User: The target is a ubiquitin-like domain-containing protein from Ficus carica.

Target sequence: MDINDTVLKLKERILEADTGLVSSSLTWSKLTVRYKGQELEDSRRLREYEVSEDSEMEVRVRKVKRMNVFVQSKCETKKIPVWVNPSDNVEVLKPLLKKMNEEYDFPLPPEYFFIHKQDVMDNDKSFRWNRVAQGDIIDVFPGSVISG

Starting minibinder: SNEEEEEEEEFEFTLSEEELLLLLALVLKRAEENEDDDIEYRIRFFKLKGGRWRARFTIIRSRQ

Structure prediction before any mutation:
């Protein structure tokens, strides 16, 4: 372990130790590195936290579990079940919905945004950040959201 | 801890750096394959003289 490395680099070394793992940003979000009760940021170097080569560190690994959500068009009452990782950004829904529109005639406006429990969702944030839970409904509304 | 008394299974190893990295990777792989949402794995480690590592592996099951 090199204290001049970033926390992200340490995580990358762990992933490289098992060549059977598929590299993904999802895997990095499930590894947390801690020192003296503090979670370390990926972009910081270990020495910035006063970590030395002899320091005791802790890695925590939480299970990644997909959850089922329902995507519903407000123009129609139909909804489709979708399995997502809670840590994925909501934007992953867009290519799926485009495919559903093209292959299965799912109604999809040319411009749309997502609503969850009366809040406009931030597509650049995860389902978890948007407080989506197992079995929740995500509504597709026509229109565009200009300010983020 | 303030969590319920669900801290279970703890193991200690003395490992080379390569073995430590492999242990961490295998724990990650197992966590991704596990269907149980209430499991967390914790690995505490520090370097020993001579380039070996002491690792303490803990499995936490809670929230049942």
């Amino acid at each position: 372990m090199d204290i001049n490395d970033t926390v992200l680099k340490l995580k990358e070394r762990i992933l490289e130790a098992d060549t059977g793992l598929v590299s993904s940003s999802l895997t990095w979000s499930k590894l947390t590195v801690r020192y003296k009760g503090q979670e370390l940021e990926d972009s910081r170097r270990l020495r910035e936290y006063e970590v030395s080569e002899d320091s005791e560190m802790e890695v925590r690994v939480r299970k990644v579990k997909r959850m089922n959500v329902f995507v519903q068009s407000k123009c129609e009452t139909k909804k489709i079940p979708v399995w997502v990782n809670p840590s994925d950004n909501v934007e992953v829904l867009k290519p799926l919905l485009k495919k559903m529109n093209e292959e299965y005639d799912f109604p999809l406006p040319p411009e749309y945004f997502f609503i969850h429990k009366q809040d406009v969702m931030d597509n650049d944030k995860s389902f978890r950040w948007n407080r989506v839970a197992q079995g929740d409904i995500i509504d597709v509304f026509p229109g565009s959201v200009i300010s983020g | 801890s303030n969590e319920e008394e669900e801290e279970e299974e703890e193991f200690e190893f003395t490992l080379s750096e390569e073995e430590l990295l492999l242990l961490l990777a295998l724990v990650l792989k197992r966590a991704e394959e596990n269907e149980d949402d209430d499991i967390e794995y914790r690995i505490r480690f520090f370097k020993l003289k001579g380039g070996r590592w002491r690792a303490r592996f803990t499995i936490i099951r809670s929230r049942q």

All structures and binding outcomes here are computed predictions, not measurements.

With this minibinder as the template, what do Leu24Tyr and Arg44His do? Leu24, on the binder's helix, touches target Ile14 and Val59, while Arg44, on its second strand, meets target Glu56 and Glu58.

Expert: The predicted effect is strongly negative, and the mutant cannot be placed reliably on the target. Tyrosine may be too bulky for that hydrophobic patch, though either substitution could be responsible.

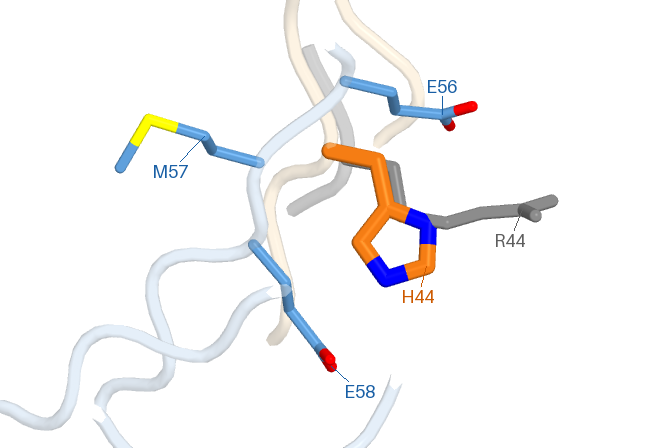
Arg44His beside target Glu56 and Glu58, with the old side chain gray, the new one orange and target residues blue. Here and below, any dashes link polar atoms that lie close in one sampled model; the text follows the consensus of the predictions, so the two can differ.

User: What about Lys29Met with Arg42Lys? Helix residue Lys29 touches target Leu21, and strand residue Arg42 lies against target Glu58 and the like-charged Arg60.

Expert: This mutant underperforms in silico. Its binding geometry is uncertain, leaving no contacts to explain why.

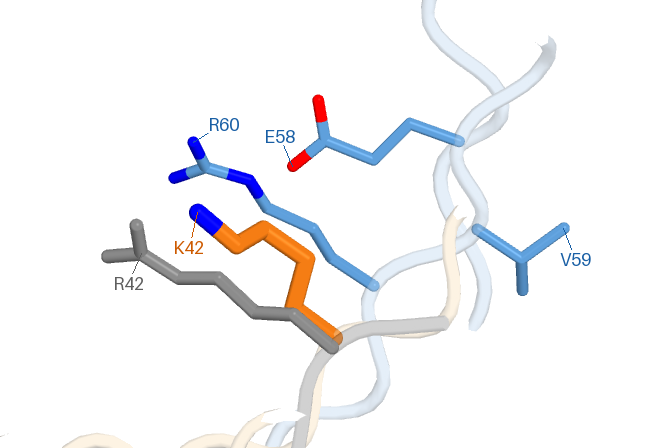
Arg42Lys near target Glu58, Val59 and Arg60.

User: And Leu26Met with Ala31Val, both on the helix? Leu26 grazes target Asp18, and Ala31 just reaches target Val61 and Lys63.

Expert: The mutant is expected to be a stronger binder and becomes the template. Met26 makes no lasting contact, while Val31 rests against target Val61, Arg62 and Lys63. Valine plausibly fills space that alanine leaves empty, although its contribution is not isolated.

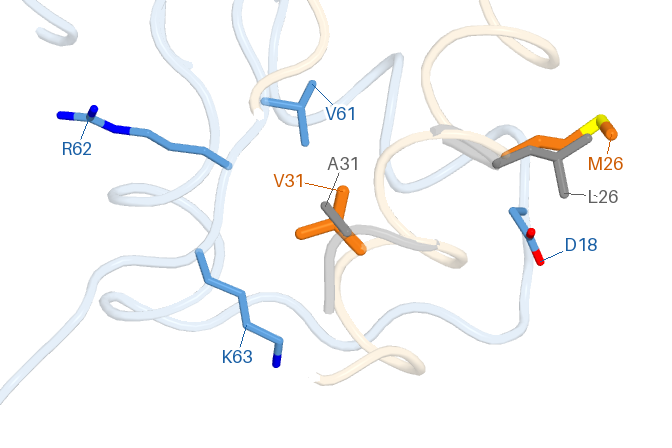
Ala31Val and Leu26Met with target Asp18, Val61, Arg62 and Lys63.

User: How do Glu40Ser and Arg42Tyr fare? Strand residue Glu40 forms salt bridges with target Arg60 and Arg62, and Arg42 touches target Glu58 and Arg60.

Expert: The pair is far inferior by the score. Tyr42 keeps the same neighbours, but Ser40 only brushes target Val61 and Arg62. Losing glutamate's reach and charge may outweigh the new contacts that appear along the helix.

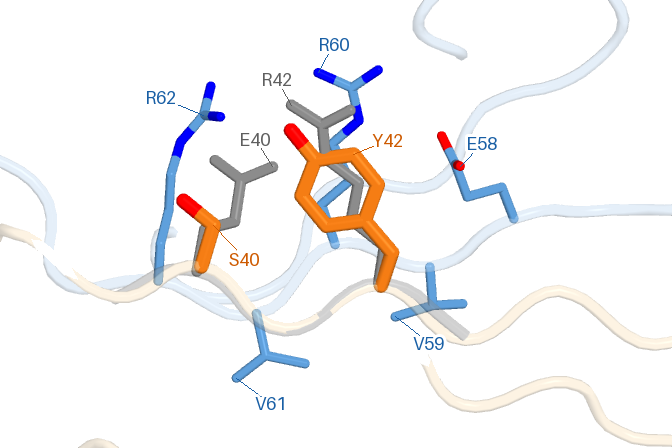
Arg42Tyr and Glu40Ser opposite target Glu58, Arg60 and Arg62.

User: What if Arg42Phe accompanies the reversion Val31Ala? Arg42 meets target Glu58 and Arg60, and Val31 touches target Val61 through Lys63.

Expert: The predicted effect is about neutral, so the template stays. Ala31 retains only target Val61, while Phe42 keeps arginine's partners. Relief of charge repulsion might offset the lost packing, or both changes may matter little.

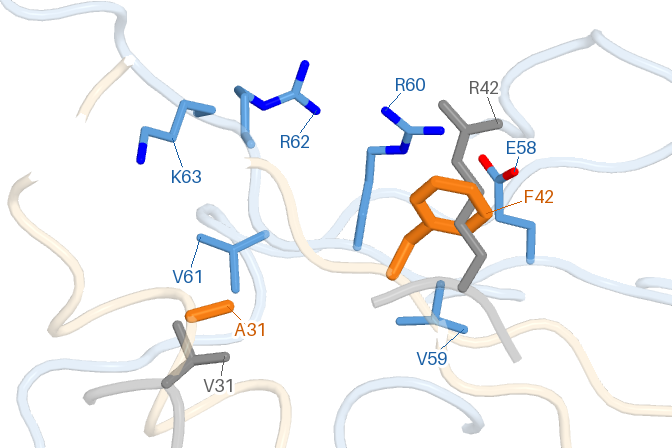
Arg42Phe and Val31Ala along target Glu58 through Lys63.

User: What about Leu28Val with Ile43Met? Helix residue Leu28 contacts target Leu21, Lys30, Leu31 and Val61. Strand residue Ile43 shares a backbone hydrogen bond with target Val59.

Expert: A weaker binder is expected. Val28 touches target Leu15, Leu21 and Val61, and Met43 keeps the backbone bond. Methionine favors a strand less than β-branched isoleucine does, which may account for the loss.

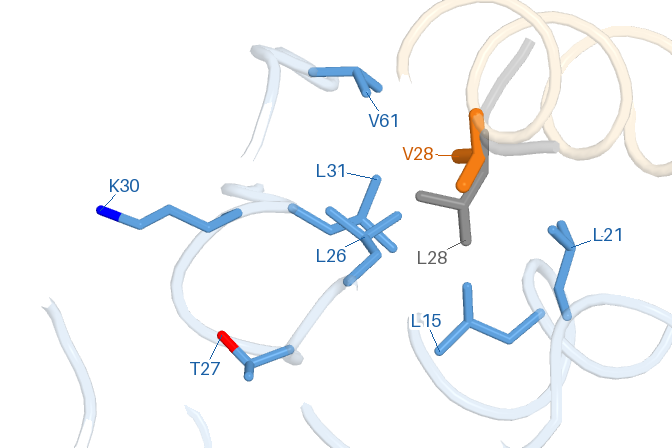
Leu28Val among target Leu15, Leu21, Leu31 and Val61.

User: And Leu28Val with Leu22Arg? Leu28 has those same contacts, while Leu22, also helical, skims target Ala17.

Expert: This mutant outperforms the template in silico and replaces it. Val28 sits against target Leu15 and Val61, and Arg22 remains peripheral. Binder Glu32 gains contact with target Trp28, while binder Glu40 loses its salt bridges. These contacts do not clearly explain the gain, but the contrast with the previous mutant suggests that Met43 hurts, Arg22 helps, or both.

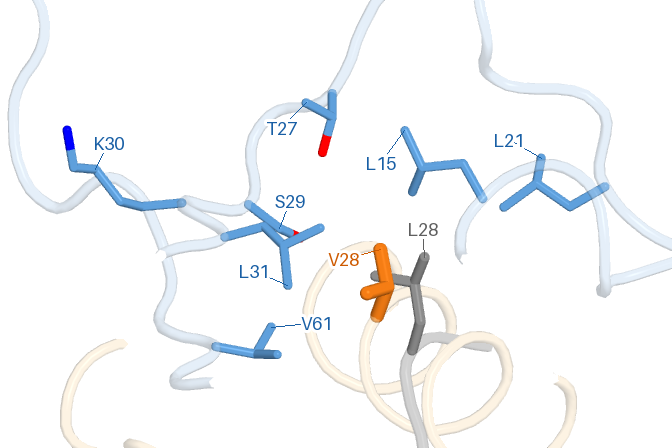
Leu28Val with target Leu15, Lys30, Leu31 and Val61.

User: What do Leu24Trp and Glu40Lys do? Leu24 touches target Ile14 and Val59, and Glu40 lies against target Arg60 and Arg62.

Expert: Their predicted effect is strongly negative, and no dependable complex emerges. Tryptophan could overcrowd the hydrophobic patch, and lysine could repel the target's arginines.

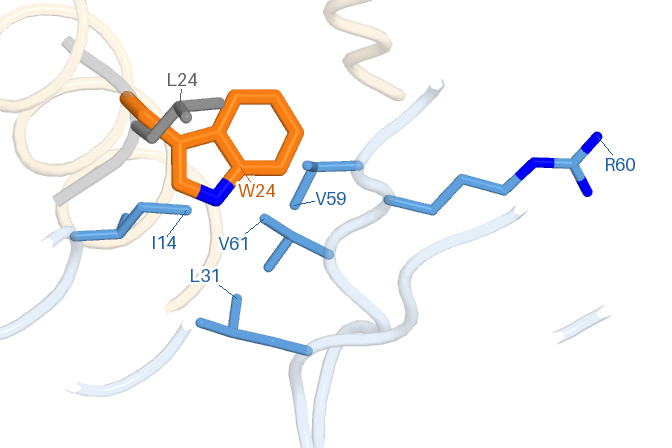
Leu24Trp near target Ile14, Leu31 and Val59.

User: How about Ala25Met with Phe46Ile? Helix residue Ala25 meets target Ala17 and Asp18, and strand residue Phe46 meets target Glu56.

Expert: By the score, the mutant is inferior. Met25 contacts target Ile14 and Glu16 instead, and Ile46 spans target Asp54 through Glu56. Binder Lys47 gains a salt bridge to target Glu53, but binder Glu17 loses its bridge to target Arg13. The larger methionine may displace the helix.

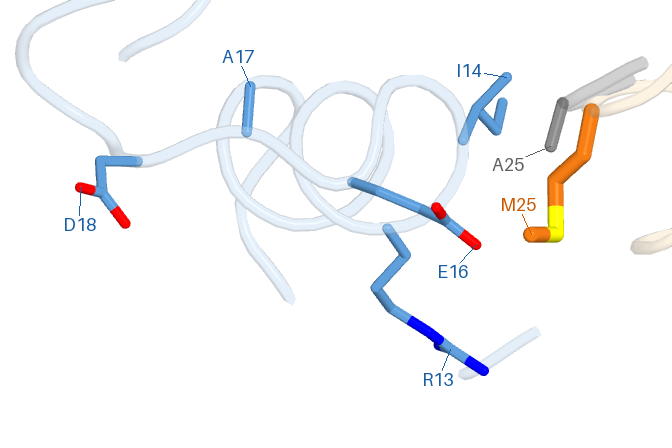
Ala25Met beside target Ile14, Glu16, Ala17 and Asp18.

User: And Glu35Asn with Glu40Ile? Loop residue Glu35 has no persistent partner, while Glu40 touches target Arg60 and Arg62.

Expert: The mutant is about level in silico and is not carried forward. Asn35 stays free, and Ile40 touches both arginines, suggesting that packing can serve here without a negative charge.

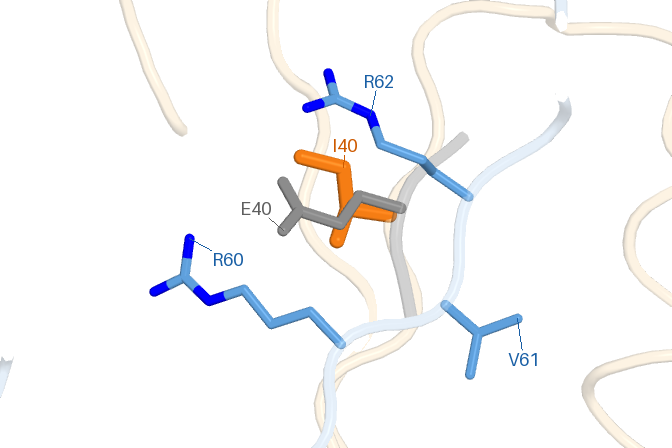
Glu40Ile facing target Arg60, Val61 and Arg62.

User: What about Ile43Trp and Phe45Arg? The original residues make backbone hydrogen bonds to target Val59 and Met57, respectively, and Phe45 also rests against both.

Expert: A much weaker binder is expected, with no trustworthy placement on the target. Arginine would bring charge into a hydrophobic contact, and bulky tryptophan may disturb the strand pairing.

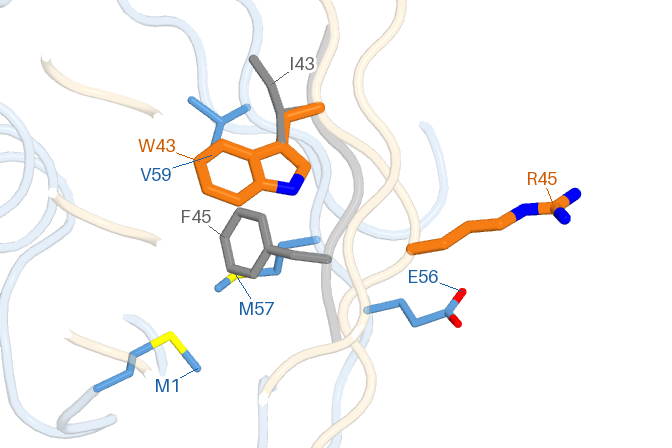
Phe45Arg and Ile43Trp with target Met1, Met57 and Val59.

User: How do Leu24Ala and Arg44Val compare? Leu24 contacts target Ile14 and Val59, and Arg44 contacts target Glu56 and Glu58.

Expert: They underperform in silico. Ala24 reaches only Ile14, while Val44 still touches both glutamates. Reduced hydrophobic packing and lost charge attraction are both plausible causes.

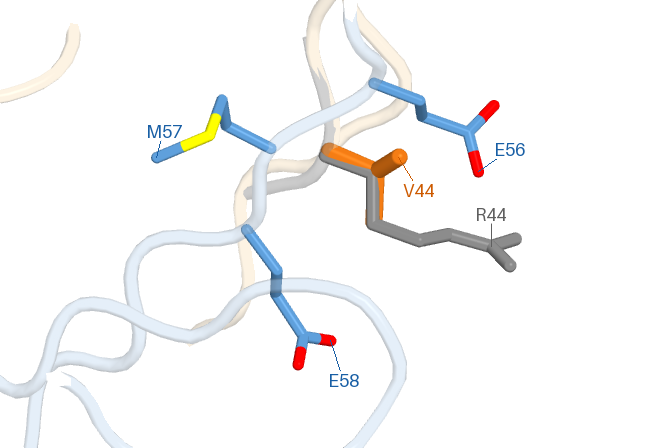
Arg44Val beside target Glu56, Met57 and Glu58.

User: And Leu24Lys with Lys29Arg? Leu24 sits against target Ile14 and Val59, and Lys29 against target Leu21.

Expert: The mutant is far inferior by the score, and its position on the target is unresolved. Burying a charge at position 24 seems a likelier cause than the conservative substitution at 29.

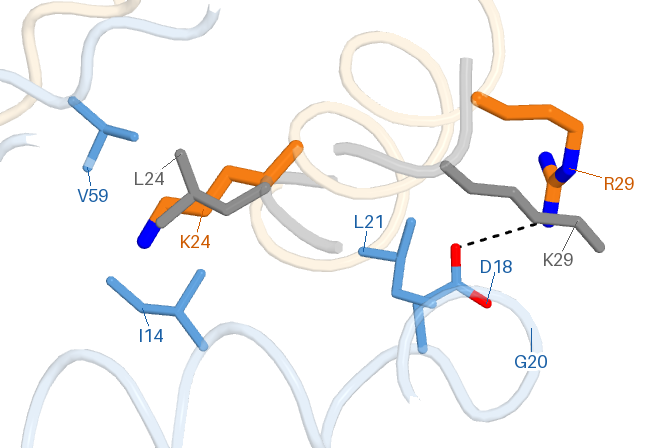
Lys29Arg and Leu24Lys near target Ile14, Leu21 and Val59.

User: What do Glu40Gln and Arg44Ser do? Glu40 meets target Arg60 and Arg62, and Arg44 meets target Glu56 and Glu58.

Expert: The predicted effect is negative. Gln40 keeps only Arg62, and Ser44 hydrogen-bonds to Glu56 but loses Glu58. These neutral residues probably cover and complement the target's charged strand less well.

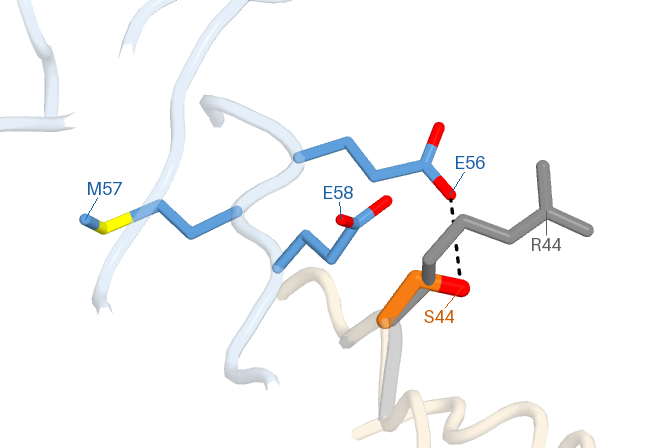
Arg44Ser opposite target Glu56 and Glu58.

User: What about Val31Gln with Phe45Tyr? Val31 touches target Ser29 and Val61 through Lys63, and Phe45 touches target Met57 and Val59.

Expert: Predicted binding is essentially unchanged, and the template stays. Gln31 keeps its neighbours and adds a hydrogen bond to the backbone of target Val61. Tyr45 preserves the strand pairing but trades target Val59 for Met1, so gains and losses may balance.

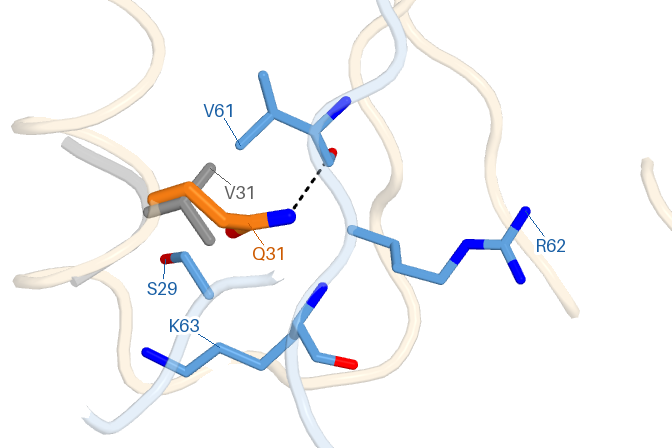
Val31Gln with target Ser29, Val61, Arg62 and Lys63.

User: And Val27Ala with Ser62Tyr? Helix residue Val27 touches target Val61, while Ser62, on the binder's third strand, has no regular contact.

Expert: This mutant is superior by the score and becomes the template. Ala27 still meets target Val61, and Tyr62 lies against target Arg62, which also gains a salt bridge from binder Glu3. Aromatic rings pair well with arginine, so the extended interface may help, though the smaller alanine could also let the helix settle differently.

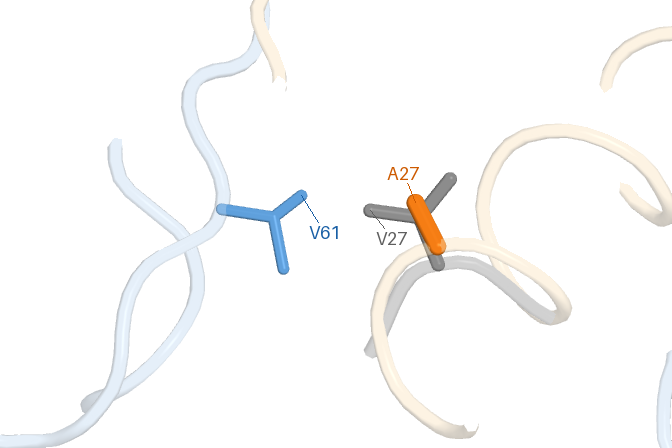
Val27Ala beside target Val61.

User: How do Ile39Leu and Arg42Phe fare? Strand residue Ile39 grazes target Val61 and Arg62, and Arg42 contacts target Glu58 and Arg60.

Expert: The mutant is expected to be a weaker binder. Leu39 remains marginal, Phe42 loses target Glu58, and binder Glu3 and Tyr62 both release target Arg62. Those losses may explain the result, but Phe42 also appears in a neutral mutant, so it cannot take the blame alone.

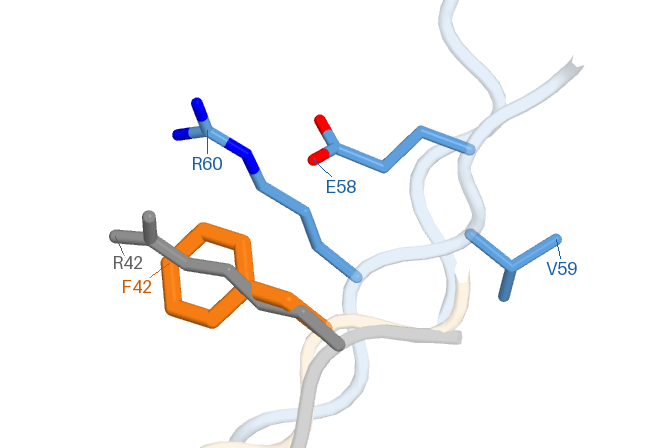
Arg42Phe near target Glu58, Val59 and Arg60.

User: Which design is best overall, and what does this target want?

Expert: The best carries Leu22Arg, Leu26Met, Val27Ala, Leu28Val, Ala31Val and Ser62Tyr. It far outperforms the starting design in silico, and its interface is predicted with confidence.

Final sequence: SNEEEEEEEEFEFTLSEEELLRLLAMAVKRVEENEDDDIEYRIRFFKLKGGRWRARFTIIRYRQ

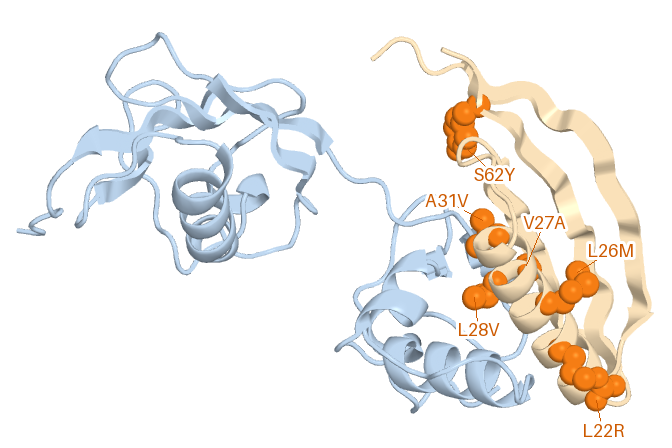
The final complex, with the target pale blue, the binder pale orange and side chains that differ from the start as orange spheres.

The predictions favor a binder strand whose Tyr41, Ile43 and Phe45 pair through the backbone with target Val61, Val59 and Met57, keeping isoleucine at 43 and an aromatic ring at 45. Arginine at 44 appears to suit the target's glutamates, and position 40 seems to need a side chain that covers target Arg60 and Arg62, as glutamate or isoleucine does.

On the helix, they favor leucine at 24 against target Ile14 and Val59, surrounded by compact nonpolar residues: alanine at 25 and 27, and valine at 28 and the more tolerant 31. At the edges, binder Glu17 and Glu32 form salt bridges with target Arg13 and Lys30, while binder Glu3 and Tyr62 engage target Arg62.

Because the substitutions come in pairs, individual preferences remain inferences. The predictions nonetheless argue against aromatic, charged or very small residues at 24, extra bulk at 25 or 43, positive charge at 40 or 45, and short polar side chains at 40 or 44.